User: What chemical problem does this site on the antitoxin HicB from Sanguibacter pose for an antibody?

Reply: It combines strands of mixed polar and nonpolar character with a helix rich in glutamate and arginine. A binder has to cover the nonpolar patches while finding partners for the charges it buries. Every structure and binding effect described here is a computational prediction, with nothing measured.

User: The target is: MTLYTADAVRDGRWWLLTVDGVGATQSRSLKDAPDAVRGLVSAMQDVDPSTVEVTIHPQIGTDLLEHVEAARESVVRAARLQADAAAQSRAAARELLSIGLTGKDIATILDVSPQRVSQLLAS
The starting antibody Fv is: VH: EVQLLESGGGLVRPGGSLRLSCAASEFAFDQRHMVWVRQAPGKGLEWVSAINEKGDNTYYADSVKSRFTISRDNSKNTLYLQMNSLRAEDTAVYYCARAGLGNPRHFSLWGRGTLVTVSS VL: QSVLTQPPSVSAAPGQKVAVSCSGSSSNIGVHKVSWYQQLPGTAPKLLIYDNNKRPSGIPDRFSGSKSGTSATLGITGLQTGDEADYYCGTWDSSLNGGVFGGGTRLTVL

In silico complex, binder last:
Amino acid sequence: MTLYTADAVRDGRWWLLTVDGVGATQSRSLKDAPDAVRGLVSAMQDVDPSTVEVTIHPQIGTDLLEHVEAARESVVRAARLQADAAAQSRAAARELLSIGLTGKDIATILDVSPQRVSQLLAS
Amino acid sequence: EVQLLESGGGLVRPGGSLRLSCAASEFAFDQRHMVWVRQAPGKGLEWVSAINEKGDNTYYADSVKSRFTISRDNSKNTLYLQMNSLRAEDTAVYYCARAGLGNPRHFSLWGRGTLVTVSS
Amino acid sequence: QSVLTQPPSVSAAPGQKVAVSCSGSSSNIGVHKVSWYQQLPGTAPKLLIYDNNKRPSGIPDRFSGSKSGTSATLGITGLQTGDEADYYCGTWDSSLNGGVFGGGTRLTVL
Repeated sequence: MTLYTADAVRDGRWWLLTVDGVGATQSRSLKDAPDAVRGLVSAMQDVDPSTVEVTIHPQIGTDLLEHVEAARESVVRAARLQADAAAQSRAAARELLSIGLTGKDIATILDVSPQRVSQLLAS
Repeated sequence: EVQLLESGGGLVRPGGSLRLSCAASEFAFDQRHMVWVRQAPGKGLEWVSAINEKGDNTYYADSVKSRFTISRDNSKNTLYLQMNSLRAEDTAVYYCARAGLGNPRHFSLWGRGTLVTVSS
Repeated sequence: QSVLTQPPSVSAAPGQKVAVSCSGSSSNIGVHKVSWYQQLPGTAPKLLIYDNNKRPSGIPDRFSGSKSGTSATLGITGLQTGDEADYYCGTWDSSLNGGVFGGGTRLTVL
């Protein structure tokens, strides 16, 4: 398995894909870019496409790449906080149940619906 | 915070084995190539191994081929390095590093390192 | 036995400038992009320059990079005592199918 990196530059409605030391090709989308580059590399290097790993590096500028990275990181952080909150709510609901409170009282204390309390206790 | 944290280092005799772990937090771990880089005491950086996003493509320095195995568990956001048949020259601080977005050839985030000492 | 060759050390006074060279071959720097790393004493490396000449956010513009042929250069202007560190170049090597680093350059600010 050999690793190749392609720089992808927007050129009109196409992405120009350049692989240093190998050549250039194009694709209509970044999703299709790996297969286009794999085809280029296998032809130019006379190798089986299955031995080629491709990474696409969009040339969209440092600032925009960092904004994209920050956005992706925010999505990851939000998902973790959501999971943590659900786990904390389950633990709280179980404790309240263990001291004899009804699901209705638990719902009032946690400020959630009785249906949500049932979901928390079932999980 | 976005970080990498290595663990599993320690003292081992020549011929022994160790498994290093690297815990990733607060970034999309499964969308990045990951890398191990080591640094012997008083020496420079040495690239050791890399693994792609899915974990099905792996790359090794010649000095560690067949002895070291890189792997990842994306469900646990953890990178691993299984080190077998350890030699004195494997003594180093081992760093976990994250490759750049869309570019596996530079390393944008580094852990603090974990020390592996191979000594009789 | 680094694949890439760097001078072992460089020095200059505060406020001055230095260049750190990195010499490679057609299988690495000649066809691949260069990155530079700063390692302050007792710390992990930090990315300074990637893709030959680009700075990550938070790296001041007095750090610069360039590449010509099979060589790369890190430039540092307006030297500060806090710049005292080891500096490494890194790239990919097609023959080895792996990453490579230079041997490192110790910068001393006098």
How do we refer to residues?

Reply: HC and LC mark the heavy and light chains, each numbered sequentially, and residues without a prefix belong to the target. Each round is compared with the parent, the best design so far.

User: Does HC G102F/LC V31T weaken binding?

Reply: No, it is predicted to strengthen it greatly, and this becomes the parent. In CDR-H3, glycine only grazes T55, I56 and H57, whereas phenylalanine lies against H57, P58, L65 and R72. Neighbouring HC L101 also gains contact with E69 and R72. In CDR-L1, LC 31 shifts from G21 to D20. Filling the space between strand and helix plausibly drives the gain, though the two swaps are not separated.

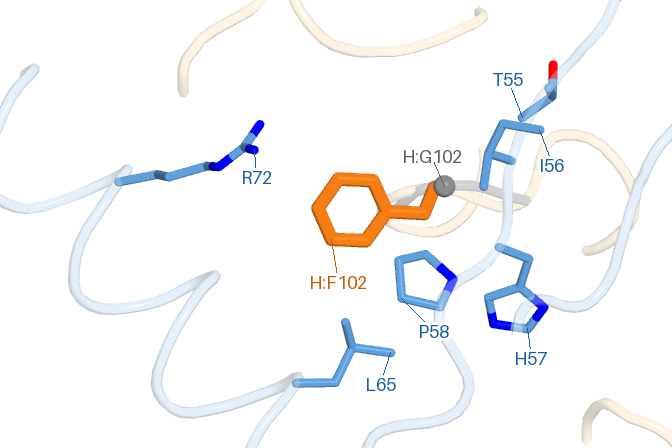
HC G102F is shown near T55, I56, H57, P58, L65 and R72, with the old side chain gray, the new one orange and target residues blue. Dashes in these pictures mark polar contacts in a single prediction; the description keeps to bonds found in a majority of the models.

User: Is binding gained or reduced with HC F102G/LC D51N?

Reply: Reduced, and heavily, in the prediction. Glycine gives up the ring that meets H57, P58, L65 and R72, and LC 51 in CDR-L2, which only brushes H57, loses its charge. The variant has no reliable modelled pose, so the missing ring is a likely cause but an unconfirmed one.

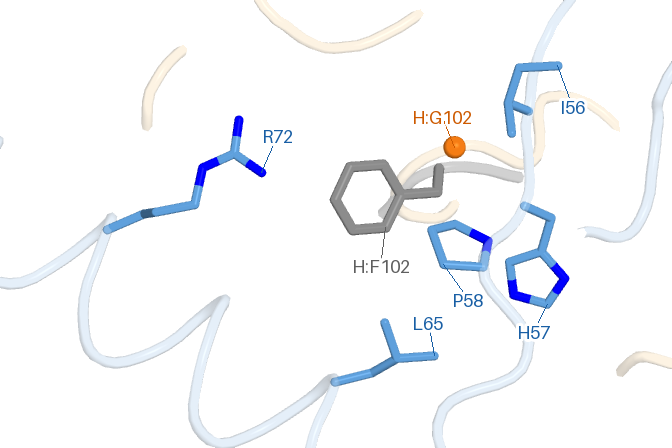
HC F102G is shown with I56, H57, P58, L65 and R72.

User: Is HC N57Q/LC N97S harmful or helpful to the complex?

Reply: It is predicted to be very harmful. HC N57 in CDR-H2 touches M1 and hydrogen-bonds to E53, but the longer glutamine hardly engages either. In CDR-L3, serine loses the bond that LC N97 makes to the M1 backbone, along with its contact with T2. HC H33 also loses its bond to E53. These polar contacts seem to need an exact reach.

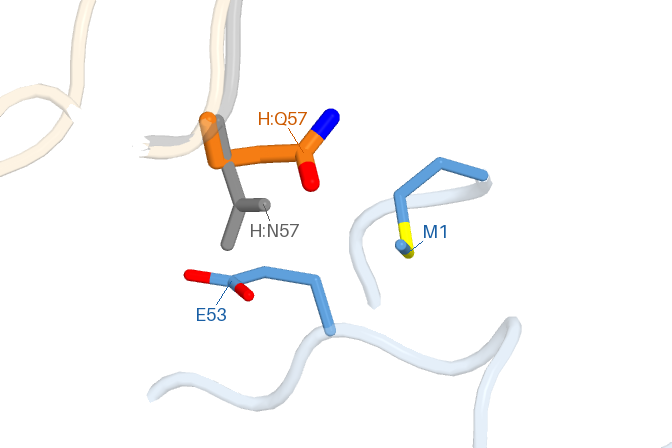
HC N57Q is shown with M1 and E53.

User: What's the likely effect of HC P104F/R105S?

Reply: Likely a large loss in binding. In the parent's CDR-H3, HC P104 rests on L3, T5 and T55, while HC R105 lies along L3 and T5 and bonds to the L3 backbone. No trustworthy pose emerges for the variant. Removing proline may loosen the loop, and serine is probably too short to replace arginine.

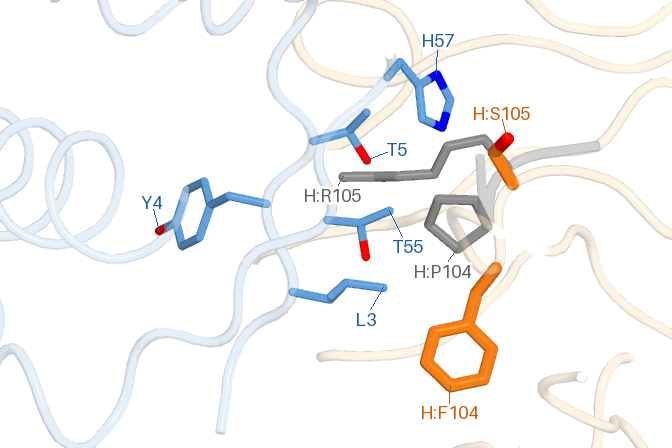
HC P104F/R105S is shown with L3, Y4, T5, T55 and H57.

User: Does HC Y59N/L101E weaken binding?

Reply: Yes, the prediction is far weaker. HC Y59 in CDR-H2 covers M1, T2 and L3 and bonds to E53, while HC L101 leans on L65, E69 and R72. The new pose is too uncertain to read, but asparagine offers much less surface, and glutamate could be repelled by E69.

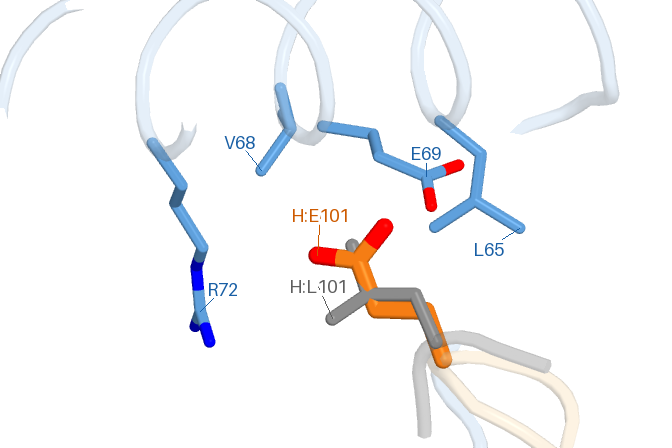
HC L101E, laid onto the parent's pose, is shown with L65, V68, E69 and R72.

User: Is binding gained or reduced with HC F27A/Q31K?

Reply: Predicted binding is reduced. In CDR-H1, HC F27 only skims E73 and V76, and alanine actually sits closer against V76. Lysine, however, loses the hydrogen bond from HC Q31 to R72, perhaps because the two positive charges repel. HC F102 also slips off R72, and a new salt bridge from HC R32 to E73 does not make up the difference.

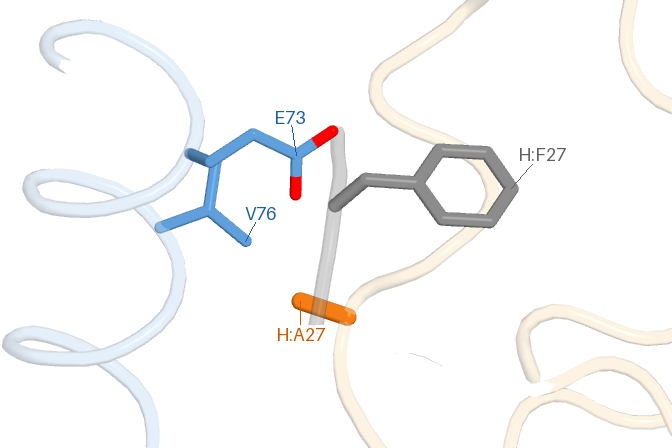
HC F27A is shown with E73 and V76.

User: Would HC E26W/F102Y harm or help the complex?

Reply: Harm it, according to the prediction. Tryptophan in CDR-H1 extends the contact from R77 to R80, and tyrosine keeps H57, P58 and L65 while hydrogen-bonding to R72. HC R105 loses some contact with L3, but the contacts do not clearly explain the decline. Removing an acid beside two arginines, or burying a hydroxyl, might be costly.

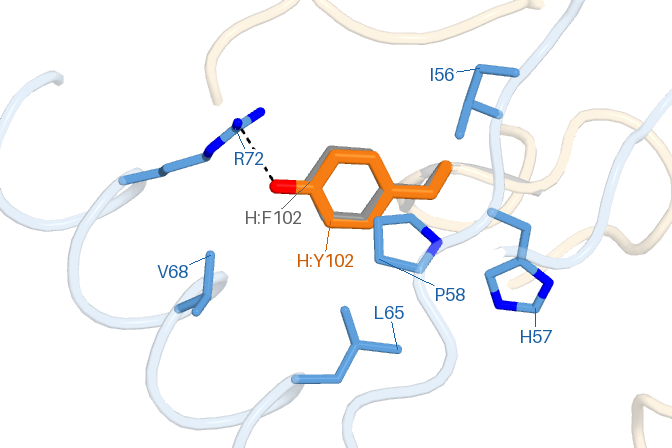
HC F102Y is shown with I56, H57, P58, L65, V68 and R72.

User: What should we expect from HC N52K/L101I?

Reply: Likely a steep drop in binding. In CDR-H2, lysine turns a marginal contact with E53 into a salt bridge, yet HC H33 loses its bond to E53 and HC N57 leaves M1. Isoleucine keeps E69 and R72 but trades L65 for V68. Lysine may crowd its neighbours, although the branched isoleucine could also be responsible.

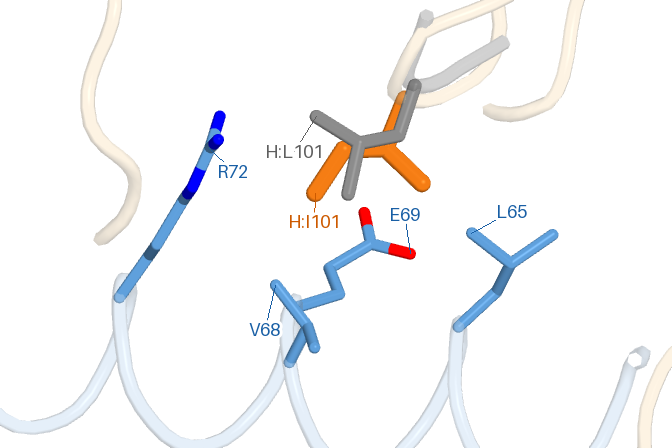
HC L101I is shown with L65, V68, E69 and R72.

User: Does HC H33W/A99P weaken binding?

Reply: No, it strengthens predicted binding, and this becomes the parent. In CDR-H1, histidine's hydrogen bond to E53 gives way to a tryptophan spread across L3, E53 and T55. HC 99 makes no lasting target contact before or after, though proline may stiffen CDR-H3. HC R105 gains a bond to T5, while HC P104 leaves L3 and HC Y59 leaves T2. Broader coverage of the strands is a reasonable explanation, but either swap could contribute.

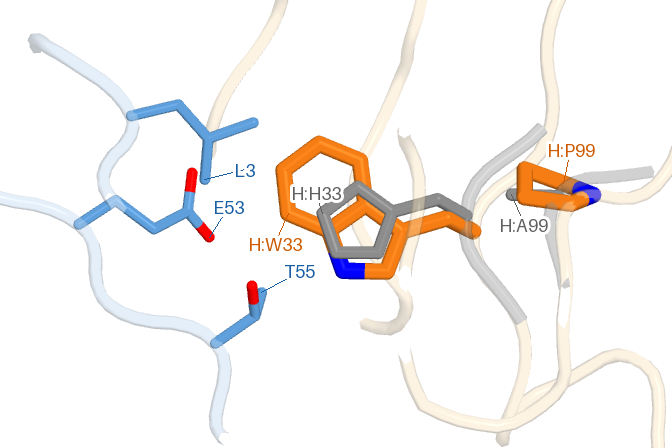
HC H33W/A99P is shown with L3, E53 and T55.

User: Is binding gained or reduced with HC W33D/N57W?

Reply: Sharply reduced, as modelled. Aspartate abandons L3, E53 and T55, and probably suits the acidic neighbourhood poorly. Tryptophan at HC 57 touches M1, L3 and E53 but lacks asparagine's bond to E53, and HC Y59 loses M1. A large ring here apparently cannot stand in for one at HC 33.

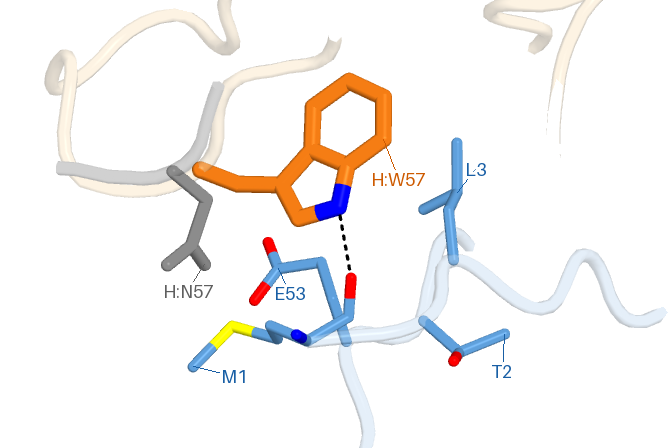
HC N57W is shown with M1, T2, L3 and E53.

User: Is HC R32W/LC S57R harmful or helpful?

Reply: The prediction says very harmful. HC R32 in CDR-H1 forms a salt bridge with E69, which tryptophan scarcely reaches. LC 57 in CDR-L2 bonds to E66 through its backbone either way, so arginine adds no new interaction, and framework residue LC Y50 loses some contact with T62. The broken salt bridge is the likelier cause.

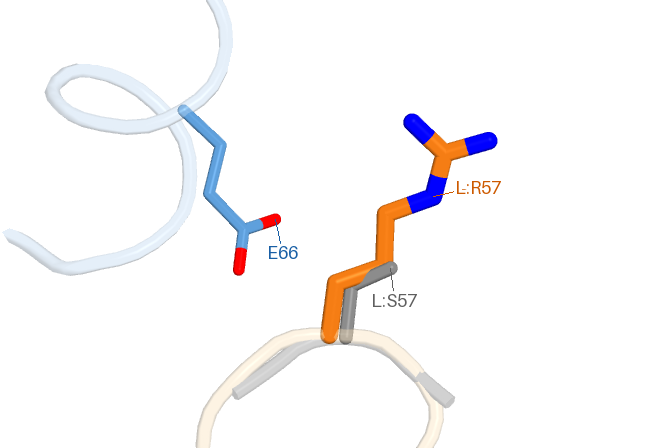
LC S57R is shown with E66.

User: What's the likely effect of HC Q31E/F102M?

Reply: Likely a loss in binding. Glutamate looks like a natural partner for R72, yet it hardly meets the residue that glutamine hydrogen-bonds to. Methionine keeps P58 but gives up H57 and L65, suggesting that a flexible chain fills this space less well than a ring. HC N103 gains a bond to H57 without rescuing the design.

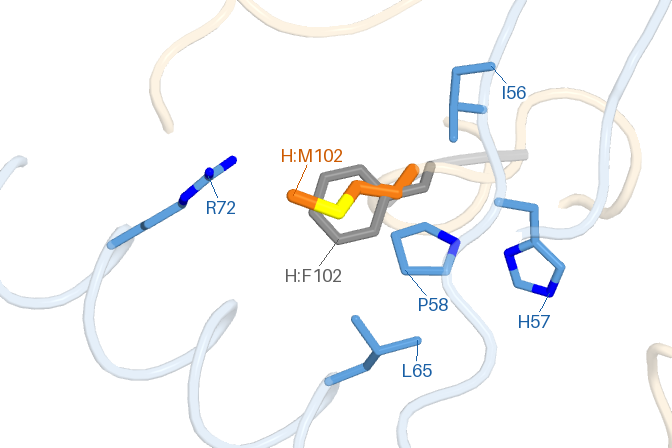
HC F102M is shown with I56, H57, P58, L65 and R72.

User: Does HC N103S/LC T31I weaken binding?

Reply: No, predicted binding looks unaffected, and the parent stays. Serine in CDR-H3 touches H57 just as asparagine does, and isoleucine moves the LC 31 contact from D20 to G21. Both positions seem tolerant, unless the effects cancel.

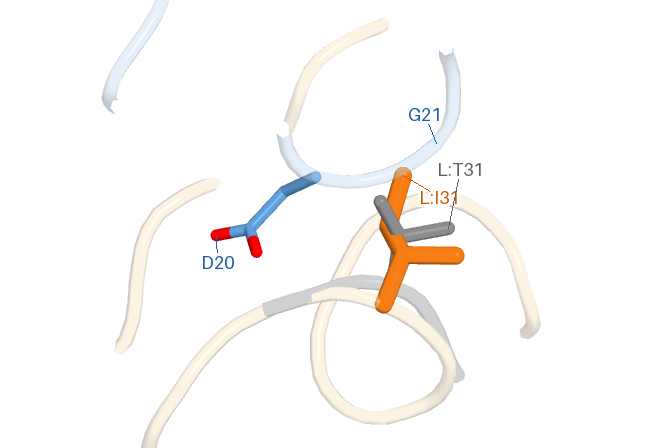
LC T31I is shown with D20 and G21.

User: Is binding gained or reduced with HC N52G/LC P56I?

Reply: Reduced, by the prediction. In this parent HC N52 hydrogen-bonds to E53, and glycine removes that contact. HC W33 also loses E53, and HC N57 loses M1. LC 56 in CDR-L2 is peripheral, with proline brushing T62 and E66 and isoleucine only E66. As with lysine earlier, replacing HC N52 may unsettle the cluster around E53.

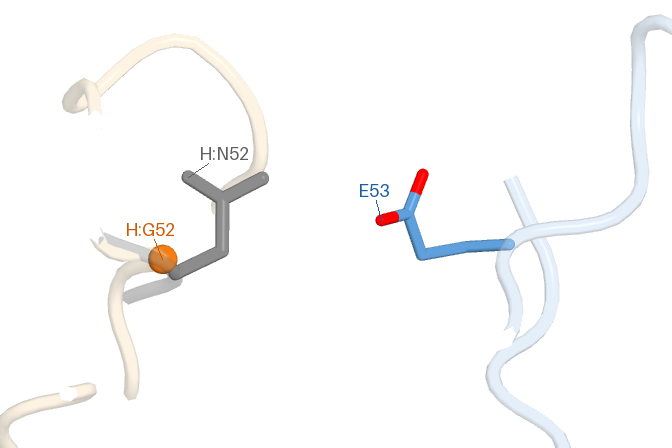
HC N52G is shown with E53.

User: Which design is best overall?

Reply: The one carrying HC H33W/A99P/G102F and LC V31T. It is predicted to bind far better than the start, with moderate confidence in the modelled interface.

Its sequence is: VH: EVQLLESGGGLVRPGGSLRLSCAASEFAFDQRWMVWVRQAPGKGLEWVSAINEKGDNTYYADSVKSRFTISRDNSKNTLYLQMNSLRAEDTAVYYCARPGLFNPRHFSLWGRGTLVTVSS VL: QSVLTQPPSVSAAPGQKVAVSCSGSSSNIGTHKVSWYQQLPGTAPKLLIYDNNKRPSGIPDRFSGSKSGTSATLGITGLQTGDEADYYCGTWDSSLNGGVFGGGTRLTVL

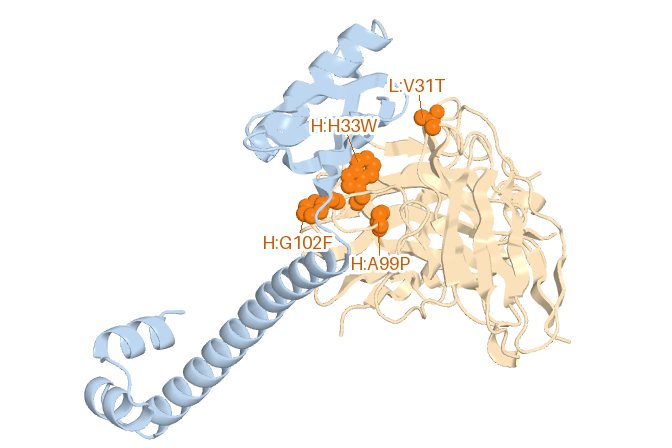
The final complex is shown with the target pale blue, the binder pale orange and the side chains that differ from the start as orange spheres.

User: What does this target want from a binder?

Reply: The predictions favor phenylalanine at HC 102 against H57, P58 and L65, and tryptophan at HC 33 across L3, E53 and T55. Around E53 and the target's N-terminus, they favor asparagines at HC 52, HC 57 and LC 97, with tyrosine at HC 59. HC P104 and HC R105 hold the strands.

Along the helix, the favored set is leucine at HC 101, neutral glutamine at HC 31 for R72, and arginine at HC 32 for E69. HC R98 also pairs with E69 and E73, though it is never varied. HC 103 and LC 31 appear to allow some freedom.

Because the swaps come in pairs, each preference is an inference. The predictions argue against shrinking the aromatic anchors, placing acids beside E53 or E69, and lengthening the short polar side chains around E53, even when that adds a salt bridge.